A Helical Minibinder for Chromosomal Protein MC1

The target is chromosomal protein MC1 from Halobacteria, possibly a single domain of it: MVREDGKRNFVMLEDGEKTKQFTGEMPRQAALKAARRLDGYESYDSESDAEADPTEIRLLERGTDRVHIYHAWAWEDTAPNTKPGWMKENNVSSVMRGNVSKQRIEHTDT

The starting binder is a 64-residue, three-helix protein: MSKEEFLDMLYDLYSQAREHDSEEGWEILDRFYESQGGEEATQVAREWLLRVWRKFDEEEEEEQ

This is the structural model for those sequences.
Amino acid sequence: MVREDGKRNFVMLEDGEKTKQFTGEMPRQAALKAARRLDGYESYDSESDAEADPTEIRLLERGTDRVHIYHAWAWEDTAPNTKPGWMKENNVSSVMRGNVSKQRIEHTDT
Amino acid sequence: MSKEEFLDMLYDLYSQAREHDSEEGWEILDRFYESQGGEEATQVAREWLLRVWRKFDEEEEEEQ
């Protein structure tokens, strides 16, 4: 654990440079947040189409030498026949979804 | 809970409930939203998400 509230901080690396920061209870949560916020992500109509062209996400866990590597993809999910209450109450017709696949952990030379 | 954290959790719950076609997940999402991130509902949601995500991490690590 790296925080009193049980959340950990992760910094996304692009070409070795720190960019966006995400919090999460575990690395996968941070990766999912990153997947939904990556610049240049194009919406796909299905997960299968998005998954065929994944993006590598590199998350440095602050306070450690661990870089968590995920592949990520995002698509637009139209709520089909059943919507949860919050979608109906807010007139949400679709949601950008993201998913990830854990690849490996790399360690920095520090 | 900040508005950003609230929305992040809503999206996480929706994604996992939808991906797994989970009635438990839908119920947890509804309770979380209905309470506007109330402490008890948030803890239940957090524990469920962690259970789901740890399972995926373990399965994917075995492929390494």

The site mixes positive charge with nonpolar surface. The binder's first helix runs from target Lys33, Arg36 and Arg37 toward Asp77 and Arg97, and its second lies beside target Trp86. The third crosses target Met26 and Arg28 to reach Lys102. Nothing here is measured in a laboratory; structures and outcomes are both computed. Each trial edits the best design so far, called the reference.

The first trial combines Arg18Glu, Glu60Asp and Gln64Lys, and the modelled complex appears about as stable as the reference. Position 18 exchanges its salt bridge with target Asp77 for a like-charge approach, while Asp60 pairs with target Arg28 and Lys64 hydrogen-bonds to target Gln103. Gains and losses may cancel, and the edits are not kept.

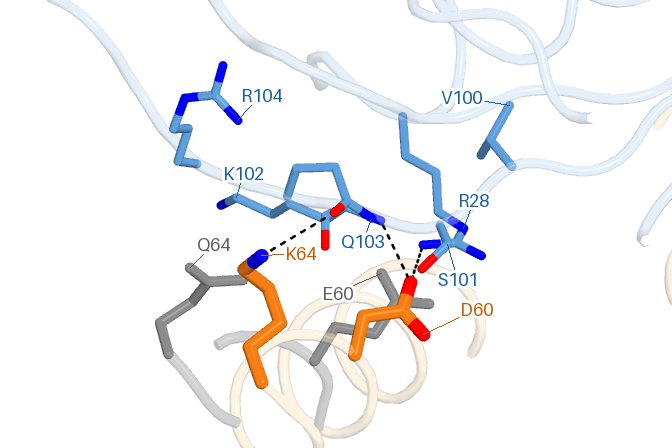
Glu60Asp and Gln64Lys near target Arg28, Lys102 and Gln103, with old side chains gray, new ones orange and target residues blue. Each close-up shows one of several predicted models, with close polar atoms joined by dashes; some don't hold up in repeat predictions, and the text doesn't count them.

The Arg46Lys and Gln64Phe variant is predicted to bind far less tightly than the reference. It has no reliable placement on the target. Lysine may reproduce Arg46's salt bridge to target Glu25 poorly, but the new ring at the previously free terminus could also be responsible.

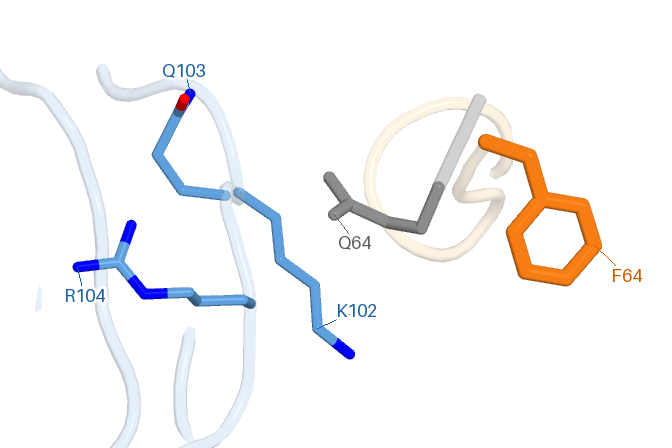
Gln64Phe, overlaid on the reference pose, near target Lys102, Gln103 and Arg104.

Per the model, Tyr11Leu with Trp53Met probably boosts affinity, and this variant becomes the reference. In the first helix, Leu11 still touches target Arg36 but gives up Trp86 and Val95. In the third, Met53 covers the same target residues as tryptophan: Met26, Arg28, Gln29 and Leu32. A flexible chain may fit there more comfortably, though neither edit is tested alone.

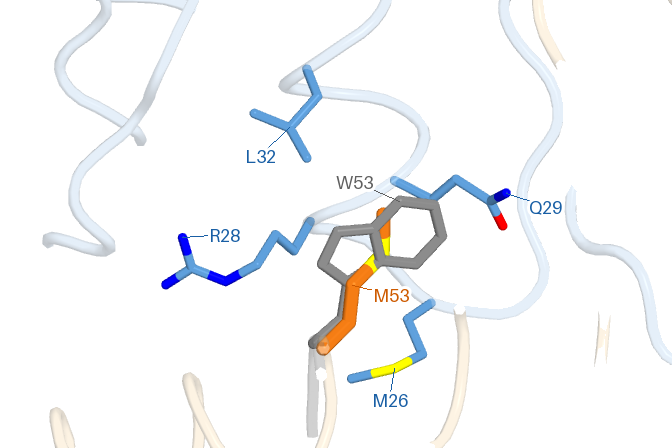
Trp53Met among target Met26, Arg28, Gln29 and Leu32.

For Glu19Thr with Asp57Trp, predicted affinity declines sharply, and the binding mode is uncertain. Glu19 only grazes the target, whereas Asp57 forms a salt bridge with target Arg28 that a bulky, neutral indole cannot replace.

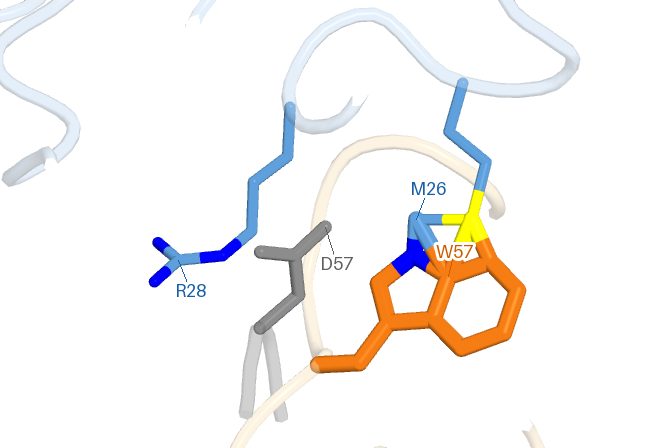
Asp57Trp beside target Met26 and Arg28.

Carrying Tyr14Trp and Asp57Trp, the modelled complex appears far less stable than the reference. No dependable pose emerges. Tyr14 nestles against target Pro80, Trp86 and Met87, where a larger ring might crowd, but the recurring Asp57Trp could suffice to explain the loss.

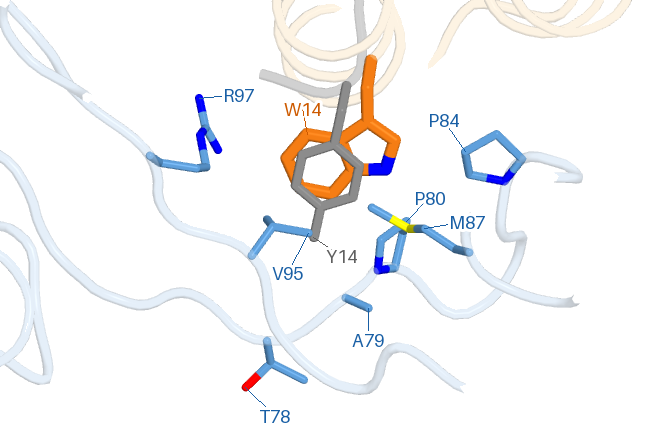
Tyr14Trp near target Pro80, Met87, Val95 and Arg97.

The Ser35Gly variant is predicted to bind much less tightly than the reference. Neither residue at this second-helix position makes steady contact with the target, so the contacts offer no explanation. Glycine may loosen the helix or alter its setting.

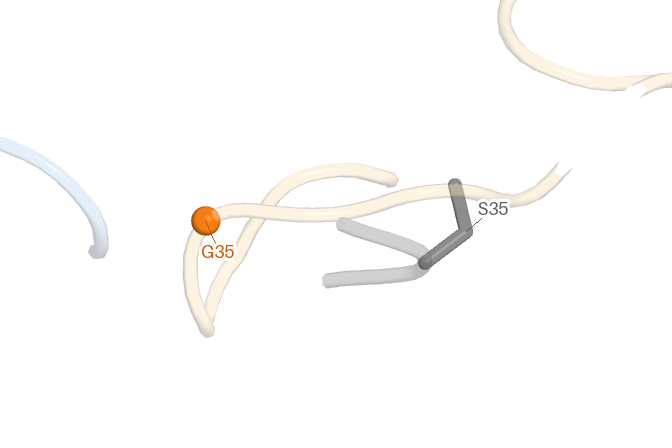
Ser35Gly, with the old binder overlaid on the new pose and no target residue nearby.

According to the model, Arg18Tyr with Met53Ile probably lowers affinity greatly, leaving the pose unresolved. Tyrosine cannot supply Arg18's salt bridge to target Asp77, and branched isoleucine may fit the surface around target Met26 less readily than methionine.

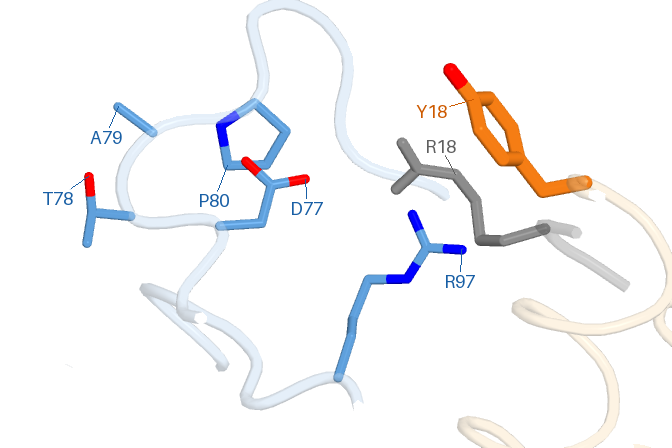
Arg18Tyr near target Asp77, Pro80 and Arg97.

For Leu11Gln with Met53His, computed affinity declines. Gln11 still rests on target Arg36, but binder Asp8 and Asp12 lose their salt bridges to it. His53 gains a hydrogen bond to target Arg28 while leaving Leu32. Added polarity seems a poor trade at one or both positions.

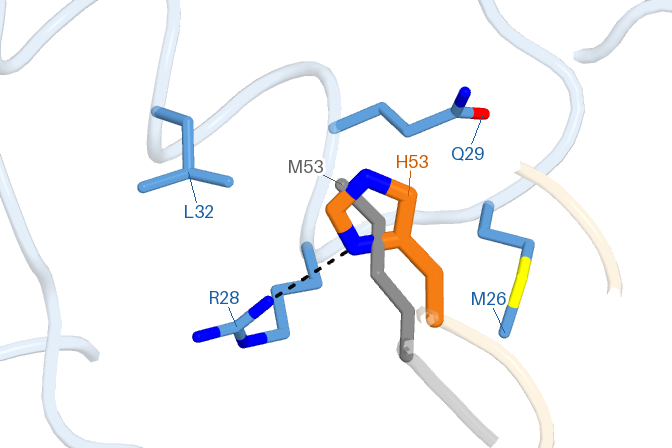
Met53His among target Met26, Arg28, Gln29 and Leu32.

With Ser15Ala, Lys55Glu and Phe56Leu, the modelled complex appears more stable, and all three edits enter the reference. Ala15 makes a backbone hydrogen bond with target Arg97, which serine only brushes, and binder Glu19 gains a salt bridge to the same arginine. Leu56 preserves contact with target Arg28, while Glu55 stays outside the interface. Alanine's preference for helices may contribute.

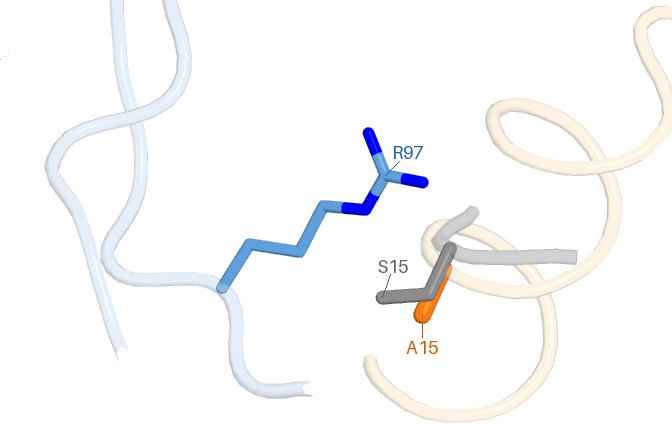
Ser15Ala beside target Arg97.

The Arg18Met and Glu61Lys variant is expected to bind far less tightly than the reference. Neither new side chain holds the target. Position 18 loses its links to target Asp77 and Thr78, the binder shifts, and its Glu4 parts from target Arg37. Lys61 may also be unwelcome near target Lys102.

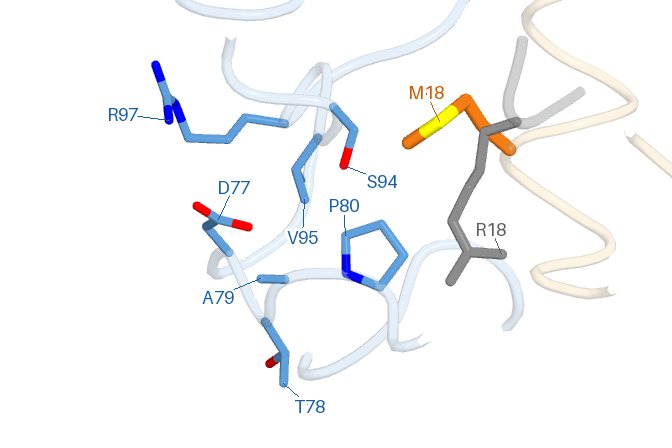
Arg18Met near target Asp77, Thr78, Pro80 and Arg97.

Per the model, Asp8Glu with Trp26Leu probably lowers affinity. Glu8 retains the salt bridges to target Arg36 and Arg37 but loses the Lys33 contact and the backbone hydrogen bond. In the second helix, Leu26 falls short of target Pro80 and Pro84. Preserved charge apparently does not make up for lost fit.

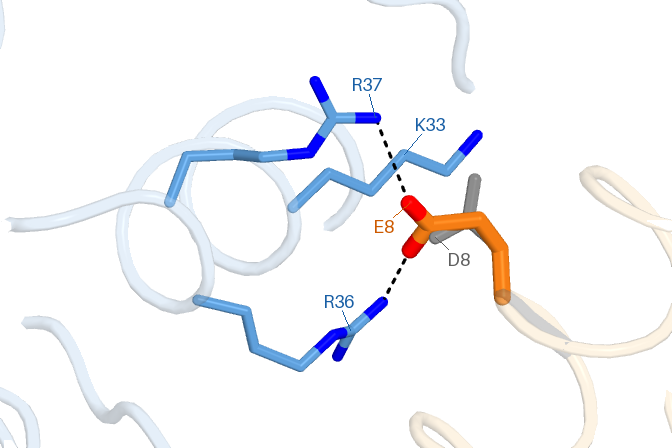
Asp8Glu beside target Lys33, Arg36 and Arg37.

For Arg18Leu, Glu19Tyr and Leu29Phe together, predicted affinity falls steeply, and no trustworthy pose remains. The first two edits remove charges that pair with target Asp77 and Arg97, while the third adds bulk against target Pro84. Any of these could matter.

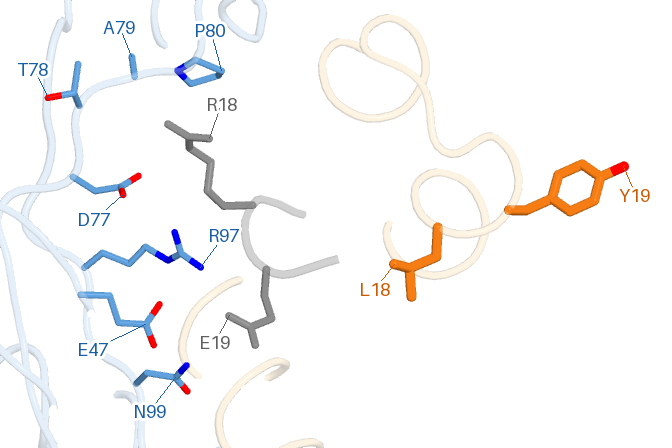
Arg18Leu and Glu19Tyr, overlaid on the reference pose, near target Asp77, Arg97 and Asn99.

Carrying Ser35Gly, now on a background with Ala15, Glu55 and Leu56, the modelled complex appears more stable and becomes the reference. Gly35 still makes no steady contact, but the binder resettles: its Leu7 meets target Trp86, its Arg18 pairs with target Glu47, and its Tyr14 loses a hydrogen bond to target Asp77. The opposite outcomes of this one edit suggest an indirect effect that depends on the surrounding sequence.

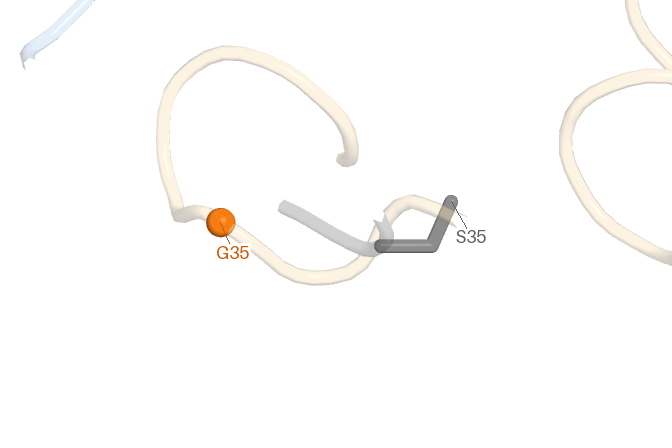
Ser35Gly, with the preceding binder superposed on the new pose and no target residue close enough to draw.

The Asp12Pro variant is predicted to bind far less tightly than the reference, with no settled pose. Proline removes the salt bridge to target Arg36 and, lacking an amide hydrogen, probably disrupts the first helix as well.

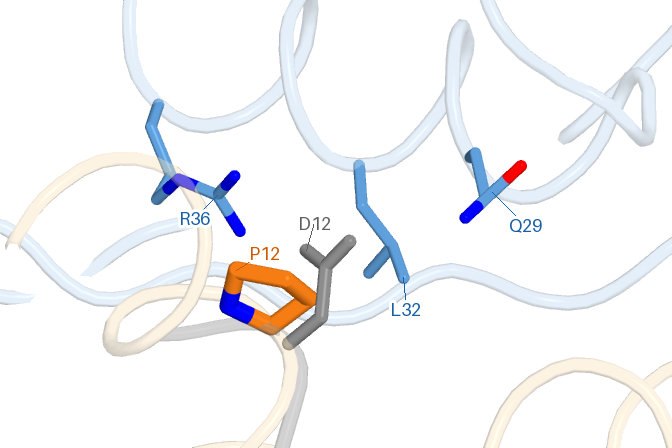
Asp12Pro, overlaid on the reference pose, near target Gln29, Leu32 and Arg36.

In the model, Glu19Ser with Glu60Asp probably raises affinity, and both edits are kept. Ser19 retains a hydrogen bond to target Asn99 while removing a negative charge close to target Glu47. Asp60 keeps glutamate's contacts with target Arg28, Ser101 and Lys102, and binder Leu11 gains contact with target Val95 and Arg97. Relief of repulsion is a plausible cause, though it is not isolated.

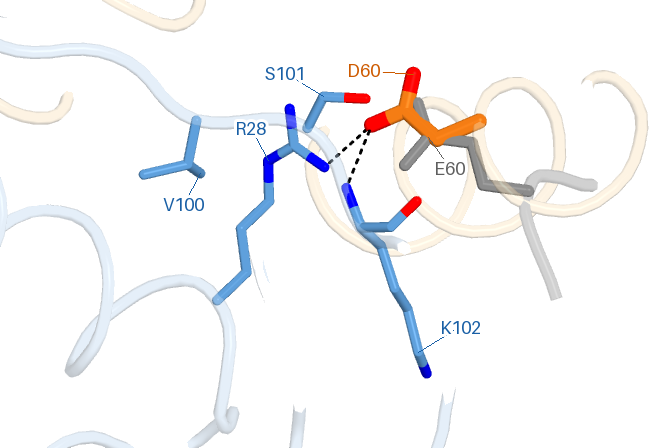
Glu60Asp near target Arg28, Ser101 and Lys102.

For Asp57Trp alone, computed affinity declines sharply, and the binder cannot be placed with confidence. In the reference, Asp57 pairs with target Arg28 and hydrogen-bonds to target Tyr70. Every variant with tryptophan here fares badly, suggesting that this spot suits a small acid.

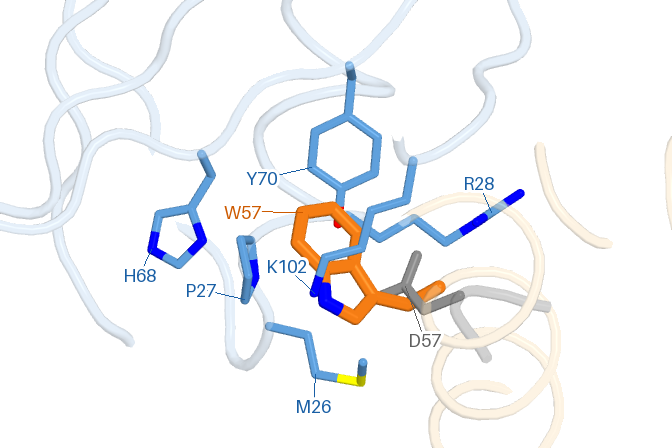
Asp57Trp, overlaid on the reference pose, near target Arg28, Tyr70 and Lys102.

Carrying Glu4Arg, Tyr14Met and Gln64Phe, the modelled complex appears far less stable than the reference. Its geometry is uncertain. Arg4 reverses a charge facing target Arg37, Met14 lacks the hydroxyl that can bond to target Asp77, and Phe64 replaces a polar neighbor of target Gln103. Their shares in the loss cannot be separated.

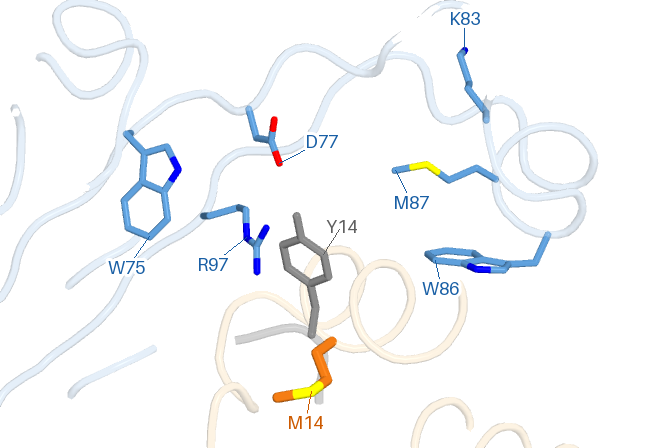
Tyr14Met near target Asp77, Trp86, Met87 and Arg97.

The best design, predicted to bind far better than the start, carries Tyr11Leu, Ser15Ala, Glu19Ser, Ser35Gly, Trp53Met, Lys55Glu, Phe56Leu and Glu60Asp: MSKEEFLDMLLDLYAQARSHDSEEGWEILDRFYEGQGGEEATQVAREWLLRVMRELDEEDEEEQ

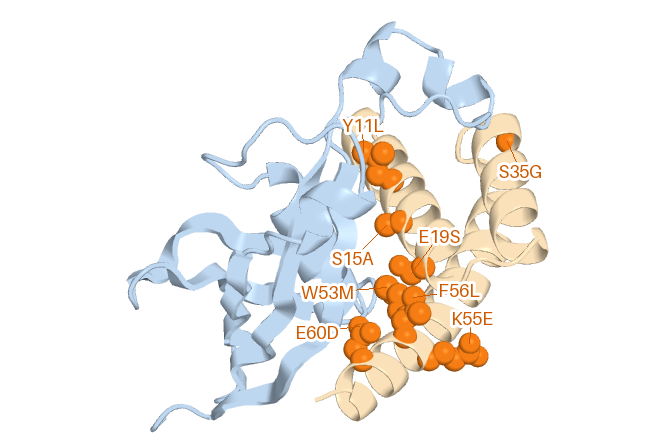
The final complex, with the target pale blue, the binder pale orange and side chains changed from the start as orange spheres.

The predictions favor a binder that meets MC1's basic patches with acids: binder Glu4, Asp8 and Asp12 against target Arg36 and Arg37, and binder Asp57, Asp60 and Glu61 against target Arg28 and Lys102. Binder Arg18 and Arg46 answer target Glu47 and Glu25. Packing comes from binder Tyr14 against target Trp86 and Met87, and from moderately sized nonpolar side chains at binder positions 11, 53 and 56. Small residues at binder positions 15 and 19 suit the region around target Asn99, although many of these preferences rest on combined edits.

The clearest things to avoid in the binder are proline at 12 and tryptophan at 57. Less certainly, the predictions disfavor replacing Tyr14, making position 18 uncharged, or making 11 and 53 polar together. Glycine at 35 is favored in one background and disfavored in another, so it needs judging in the sequence that will carry it.